Side-chain edits in a minibinder against a C1q domain-containing protein

The target is a C1q domain-containing protein from Flavobacteriaceae.

Target sequence: MAVFYTANAQEIRVIDNKGTIQTIRNNQVTVDATAPTNPIEGDVWYDTNTTPIIVKIWVESSSDWEPIPGNLSKTIILNRNGGSLPNATNTFFDLPLTAANLVTNNPGLYSVTGTSEITIIETGNYLISGELSATNMPAGDTKYILGVFVNGIRVGYLSRGFASLPARDYWGTTGTLMYQLNANDIVKIRYVLNAGSTLNSNFSNIGITKI

Starting binder sequence: DDDDDDEELLEQYAELLKAARAAGGKKLVKKIAALLRKAKSMSPKERKRALNKRYDDFEDELQQIRKQQ

Here is the predicted structure of the unmutated complex.
């Protein structure tokens, strides 16, 4: 039985069965942009340098703050309401989505590096999705494509076909592609619209999630 | 305008055919030429749809030929 306790938020003293006083540090939880100093195994740091916050645990064997898995979604979403969809016959344009359109991200998996451009950080299998839509699609047949490019190479189609409308009207398409991506792959989602004039965008969306 | 769209599409096909020849894609050149020949007997609406539909397929094939070089 300990004869005497001194308690503060960081330490406790105990007397072992040989009468030796031993100091045991309590684990700390810190919410700060700056890494805590003098960490011990199991200390937790809510690192506010990132959005969303990355929760890290001190691992003594590596002498490093390791991210805690399962606190971070594996999904990036870009979404935009409105804007313009420039187009030309059989010509690919970037979806008009930039870092300003981020809804959610995991910075350990994704970096937005340009318009409709996401650099992949981890090798793995991914579900890629997208939406292309307009408020004023022309009557008649209008060719459309929503395509996936990896490192400048067209690797798949989220959606393709012809919109065949009886009158100028709202139109949209969505699609998905599961694809294996390597670290540092640059993914772009691009569109073709043979619409004859710039369209008014309804929604544009990119989603990528690691499976 | 419809006439401007047709002219632009034909220019794109001319450039595609030129690129296919330059890449040594003899089979691709034959495919493009056959479609252009078949398109002459189509209505204007059918021709525009058929050419626009196949354009990306031919670009994909050209891309593959260039990667092998």

All structures, and all judgments of whether an edit strengthens, weakens or maintains binding, are computed rather than measured.

Trial 1 applies Y55L+D57E+D60N+K67D to binder helix 3. Tyr55 rests against target Asn90, Asp57 pairs with target Arg160, Asp60 bonds to target Arg154 and Tyr157, and Lys67 has no stable partner. The predicted effect is strongly negative, so the starting design is kept. No reliable complex emerges, although losing the charge at position 60 may contribute.

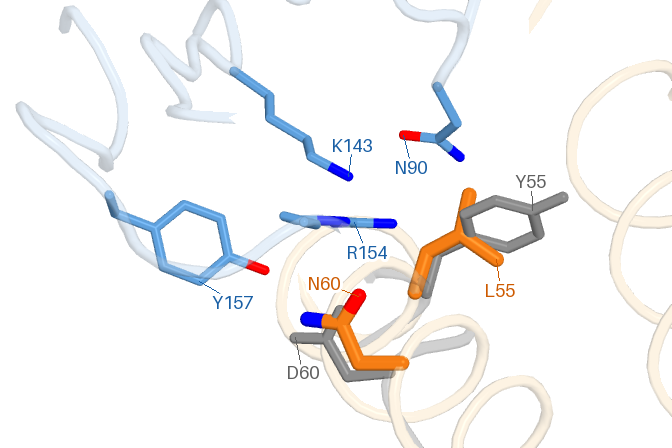
D60N and Y55L overlaid on the earlier pose near target Asn90, Arg154 and Tyr157, with old side chains gray, new ones orange and target residues blue. Throughout, dashed lines are the polar contacts of just the one model drawn; the text counts only contacts that most of the models share.

Trial 2, Q12Y+Y55L+D56W+D60N, repeats two of those edits. In addition, Gln12 hydrogen-bonds to target Asn90 and the Thr89 backbone, while Asp56 forms salt bridges with target Lys143 and Arg154 and touches Ile145. The variant is expected to be a much weaker binder. It cannot be placed reliably, leaving the responsible edit unknown.

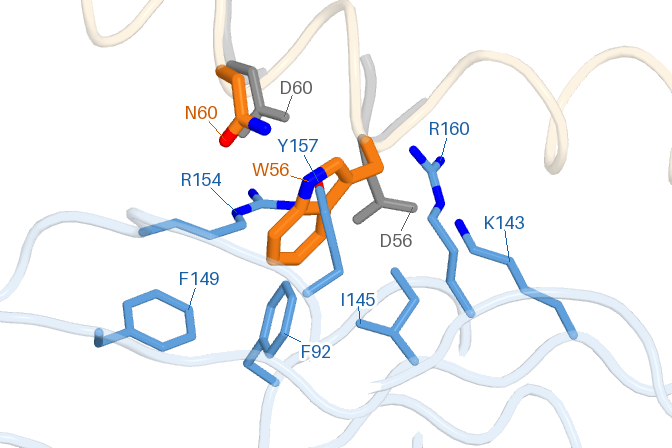
D56W and D60N overlaid on the earlier pose near target Lys143, Ile145 and Arg154.

Trial 3 makes D56H alone, replacing that same salt-bridging aspartate. The edit is predicted to strengthen binding and is carried forward. His56 hydrogen-bonds to target Lys143 and the Asn90 backbone, and nestles against target Asn90, Phe92, Ile145 and Val192. A ring with polar nitrogens probably suits this partly hydrophobic pocket better than a small carboxylate.

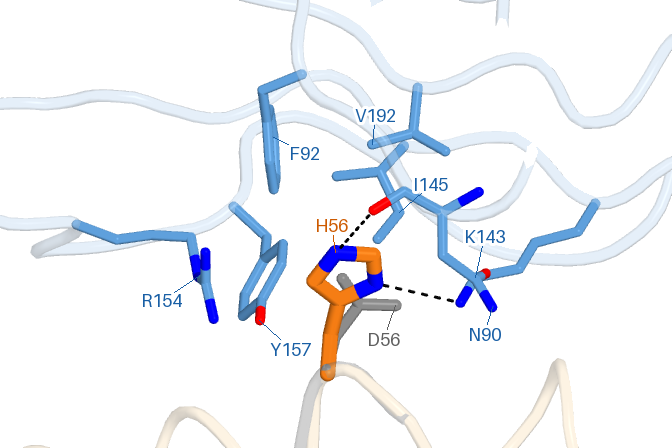
D56H among target Asn90, Phe92, Lys143, Ile145 and Val192.

Trial 4 introduces D6M+L9I+E11A+K67M. Leu9 grazes target Thr89 and Asn90, and the others make no lasting contact. The predicted effect is positive, making this the best design so far. Ile9 sits against target Thr89 and Met67 brushes target Ile153, while Met6 and Ala11 remain unengaged. Better nonpolar packing may help, but no edit is isolated.

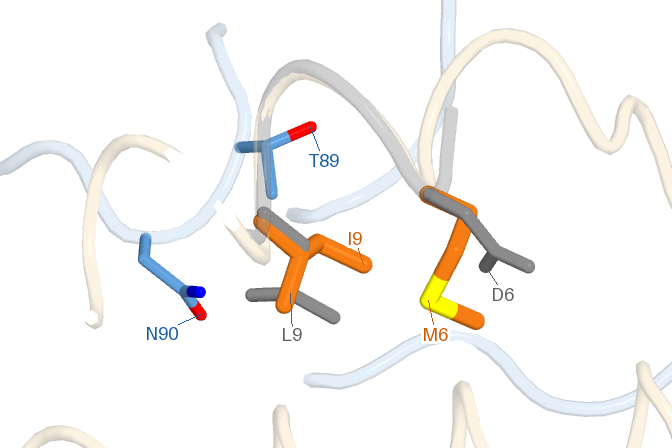
L9I and D6M with target Thr89 and Asn90.

Trial 5 tests H56L+E59Q+D60F+M67Y. His56 occupies the pocket, Glu59 and Asp60 pair with target Arg154, Asp60 also engages target Tyr157, and Met67 skims target Ile153. Binding is predicted to weaken sharply, and the edits are dropped. No dependable structure results; removing several polar partners of target Lys143 and Arg154 is a plausible cause.

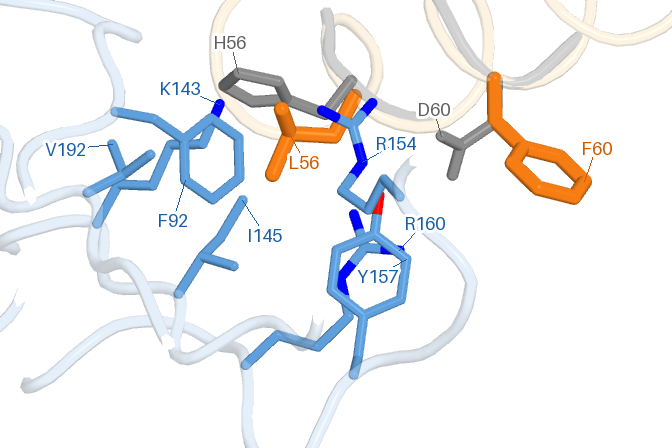
H56L and D60F overlaid on the earlier pose near target Phe92, Arg154 and Tyr157.

Trial 6 makes D5Q+Q12S+E59W+Q63E. Asp5 lacks a stable partner, Gln12 bonds to target Thr89 and Asn90, and Glu59 and Gln63 hold the side chain and backbone, respectively, of target Arg154. A far weaker binder is expected, and it is set aside. Its placement is uncertain, but serine may be too short for the glutamine's bonds, and tryptophan cannot form a salt bridge.

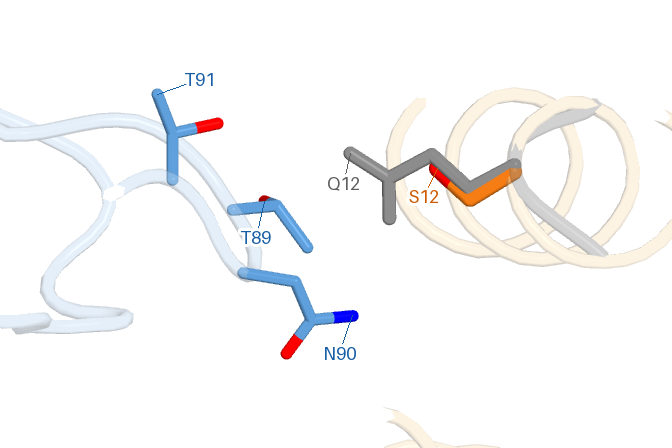
Q12S overlaid on the earlier pose near target Thr89, Asn90 and Thr91.

Trial 7 combines E8Y+R49V+K53R+D60N. Glu8 grazes target Thr89, Arg49 pairs with target Asp141, Arg49 and Lys53 lie against target Phe162, and Asp60 engages target Arg154 and Tyr157. With a strongly negative predicted effect, the set is discarded. The binding geometry is unresolved, though lost charges at positions 49 and 60 could be responsible.

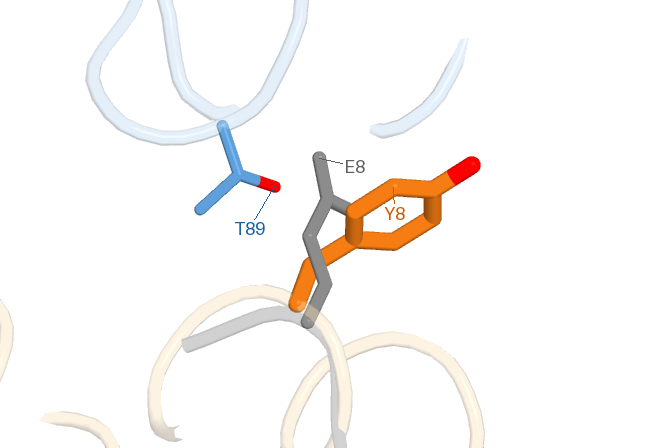
E8Y overlaid on the earlier pose near target Thr89.

Trial 8, D4A, changes a helix 1 residue with no persistent target contact. Predicted binding is essentially unchanged, and Asp4 stays. Alanine also finds no partner, suggesting that this position matters little.

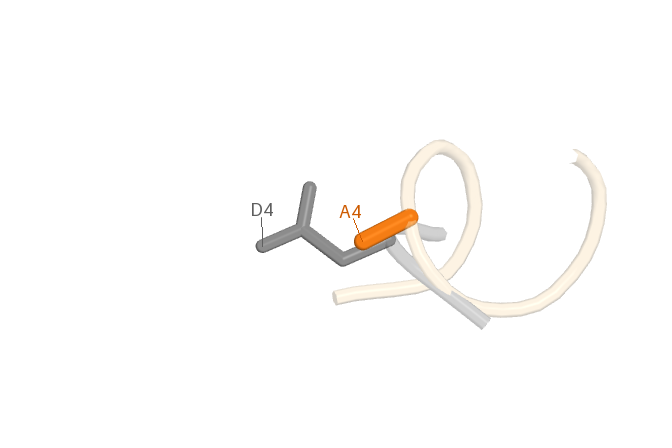
D4A, with no target residue close enough to draw.

Trial 9 makes D1S at the binder's N-terminus, which has no regular contact with the target. The predicted effect is neutral, and the edit is not adopted here. Serine likewise remains outside the interface.

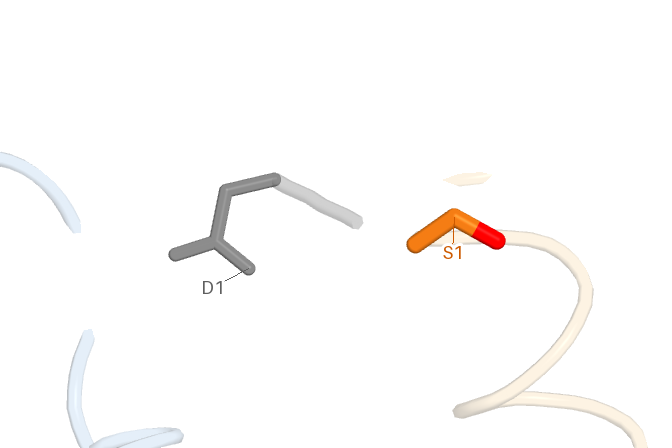
D1S, with the old binder overlaid on the new pose and no target residue nearby.

Trial 10 applies R49L+K53L+D57E+D60E. Arg49 and Lys53 cover target Phe162, while Arg49, Asp57 and Asp60 pair with target Asp141, Arg160 and Arg154, respectively. The set is predicted to weaken binding greatly and is dropped. Both leucines still meet Phe162, but those salt bridges disappear: Glu57 has no stable partner, and Glu60 switches to target Arg160 while retaining target Tyr157. Nonpolar contact and conserved acidic charge appear insufficient to replace the original pairings.

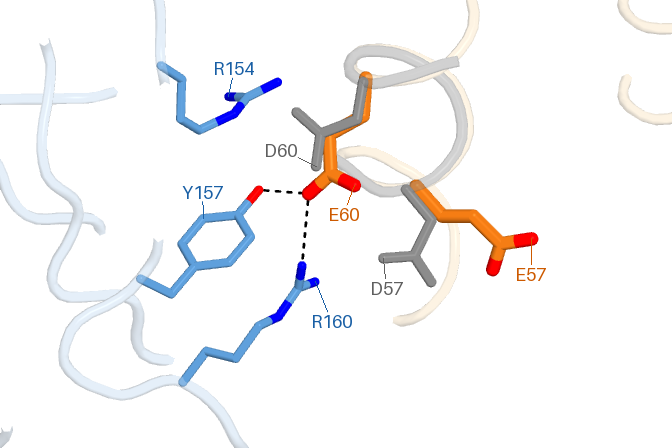
D60E and D57E with target Arg154, Tyr157 and Arg160.

Trial 11, K53N, replaces only the lysine lying against target Phe162. The predicted effect is negative, so Lys53 remains. Asn53 still touches the ring and adds a backbone hydrogen bond to target Arg160. Lysine's longer aliphatic stem probably covers the aromatic surface better.

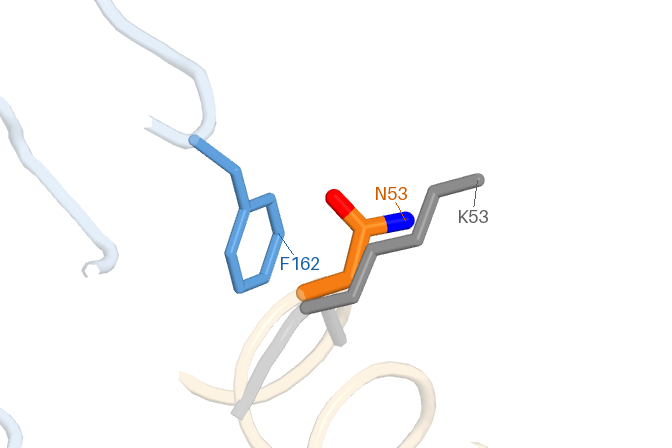
K53N beside target Phe162.

Trial 12 tests E8Q+Y55D+D57N+E59Q. Glu8 skims target Thr89, Tyr55 touches target Asn90, and Asp57 and Glu59 pair with target Arg160 and Arg154. The variant is expected to bind much more weakly and is not kept. No clear bound arrangement emerges; neutralizing the acids and removing the aromatic ring could both contribute.

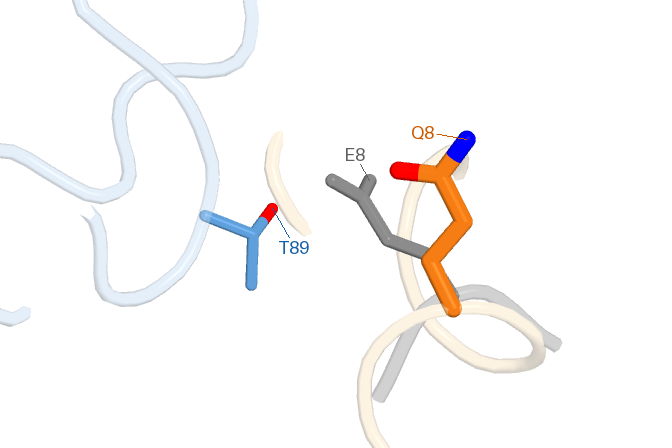
E8Q overlaid on the earlier pose near target Thr89.

Trial 13, Y55W, enlarges the ring resting on target Asn90. This is predicted to weaken binding, and Tyr55 is retained. Tryptophan touches the same residue, so the contacts do not explain the loss.

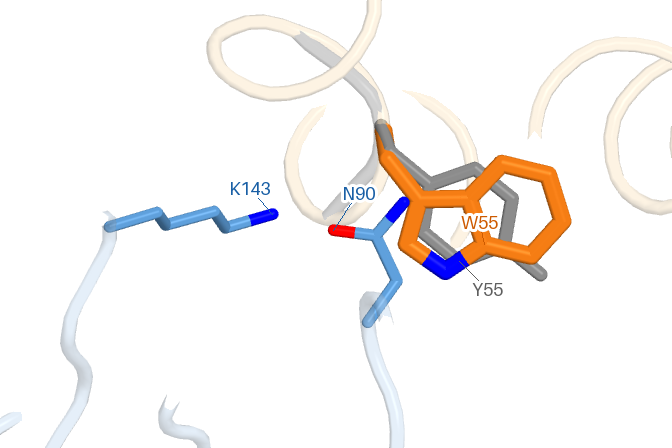
Y55W with target Asn90 and Lys143.

Trial 14 introduces D1S+D5E+E8T+S41G. Among the old residues, only Glu8 reaches the target, lightly, at Thr89. The variant is expected to be a stronger binder and becomes the best design so far. Glu5 now lies against target Thr89, Thr8 still only brushes it, and Ser1 and Gly41 make no lasting contact. Glutamate's extra reach may help, but the gain belongs to the set.

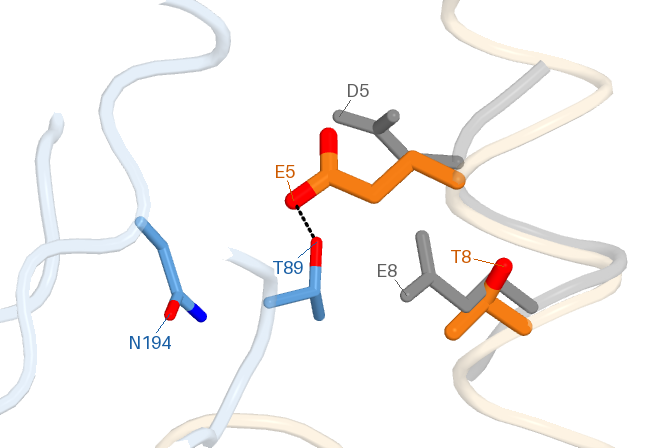
D5E and E8T with target Thr89 and Asn194.

Trial 15 makes K45H, where the lysine lightly contacts target Asp141. Predicted binding stays about level, and Lys45 is kept. His45 presses against Asp141 and hydrogen-bonds to it, perhaps merely trading a loose charge attraction for a comparable interaction.

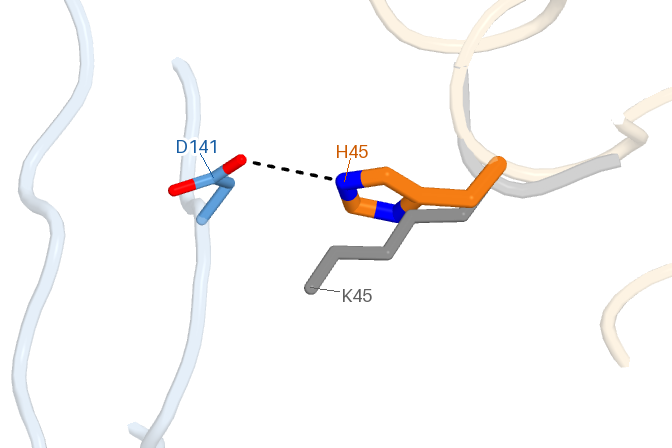
K45H beside target Asp141.

Trial 16, H56S, replaces the ring that contacts target Asn90, Phe92, Lys143, Ile145, Arg154 and Val192. The predicted effect is negative, and His56 stays. Ser56 keeps the hydrogen bond to Lys143 and adds a backbone one with Arg154, while binder Asn52 gains one to target Asn194. The pocket packing is lost, however, and the added bonds apparently cannot compensate.

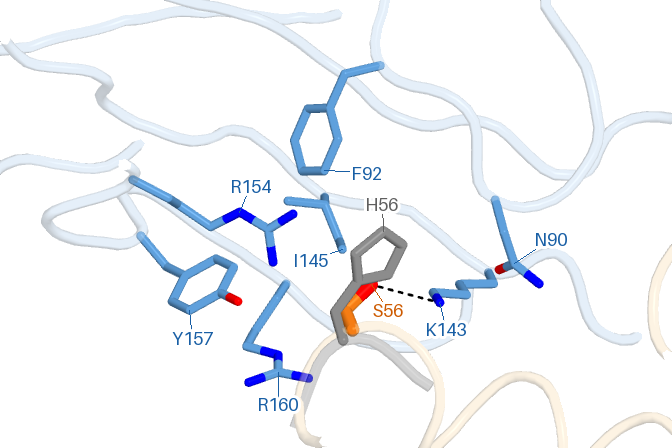
H56S among target Asn90, Phe92, Lys143, Ile145 and Arg154.

Trial 17, E59D, shortens an acid paired with target Arg154. No appreciable change in binding is predicted, so Glu59 remains. Asp59 preserves the salt bridge, suggesting that either length serves here.

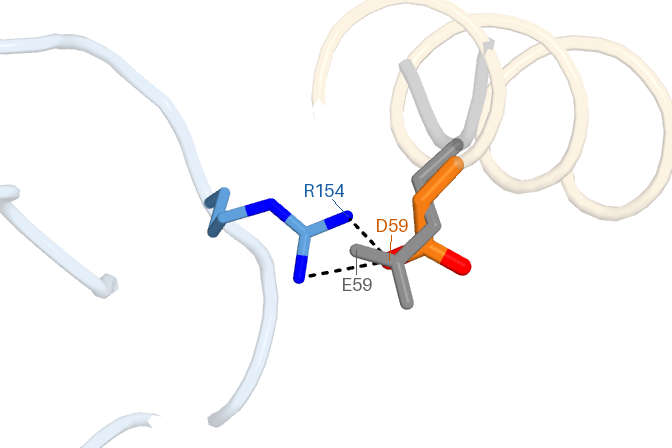
E59D beside target Arg154.

Trial 18 combines K53V+Y55E+D57M+E59D, at residues contacting target Phe162, Asn90, Arg160 and Arg154, respectively. The predicted effect is strongly negative, and the set is rejected. No trustworthy complex is available. Because E59D alone is neutral, lost packing at positions 53 and 55 and lost charge at 57 are likelier causes.

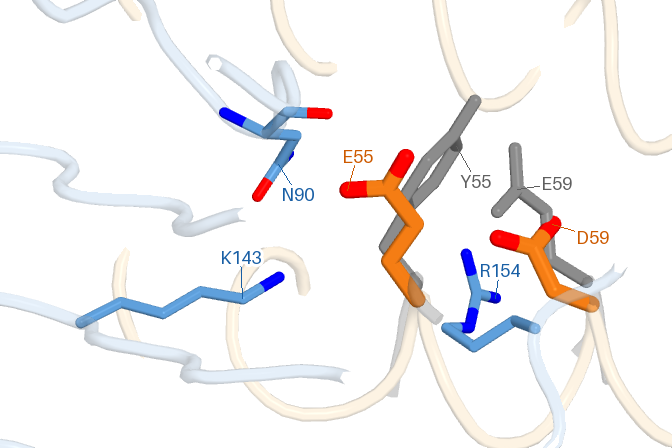
Y55E and E59D overlaid on the earlier pose near target Asn90, Lys143 and Arg154.

The best design overall comes from trial 14 and carries D1S+D5E+D6M+E8T+L9I+E11A+S41G+D56H+K67M. It is expected to be a much stronger binder than the starting design, with a well-defined modelled interface.

Final binder sequence: SDDDEMETILAQYAELLKAARAAGGKKLVKKIAALLRKAKGMSPKERKRALNKRYHDFEDELQQIRMQQ

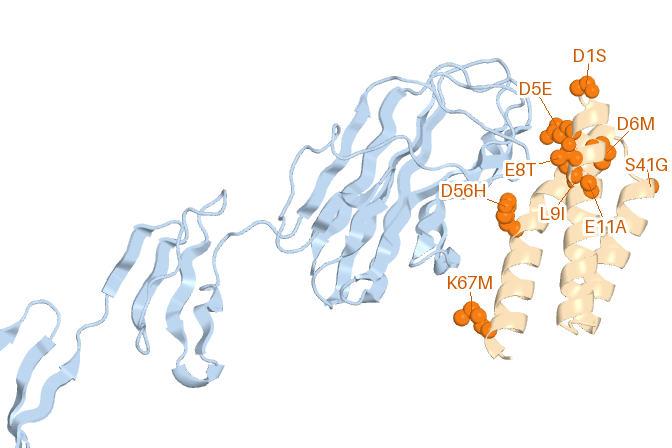
The final complex, with the target pale blue, the binder pale orange and side chains that differ from the start as orange spheres.

The predictions favor an interface carried by binder helix 3, with histidine at position 56 both filling the pocket at target Phe92, Ile145 and Val192 and hydrogen-bonding to its polar neighbors. They favor acids facing target Arg154 and Arg160: aspartate at 57 and 60, and either acid at 59. Every set altering 57 or 60 is predicted to bind far more weakly, although neither position is tested alone. The long side chains of Arg49 and Lys53 suit target Phe162, with Arg49 also pairing with target Asp141. Tyr55 and the untested Asn52 engage target Asn90.

On helix 1, the favored design keeps Gln12 for hydrogen bonds to the target's Thr89 and Asn90 loop, with Glu5 and Ile9 packing alongside, while positions 1 and 4 appear tolerant. The predictions argue against a small residue at 56, asparagine at 53, tryptophan at 55, and replacing several established polar contacts at once.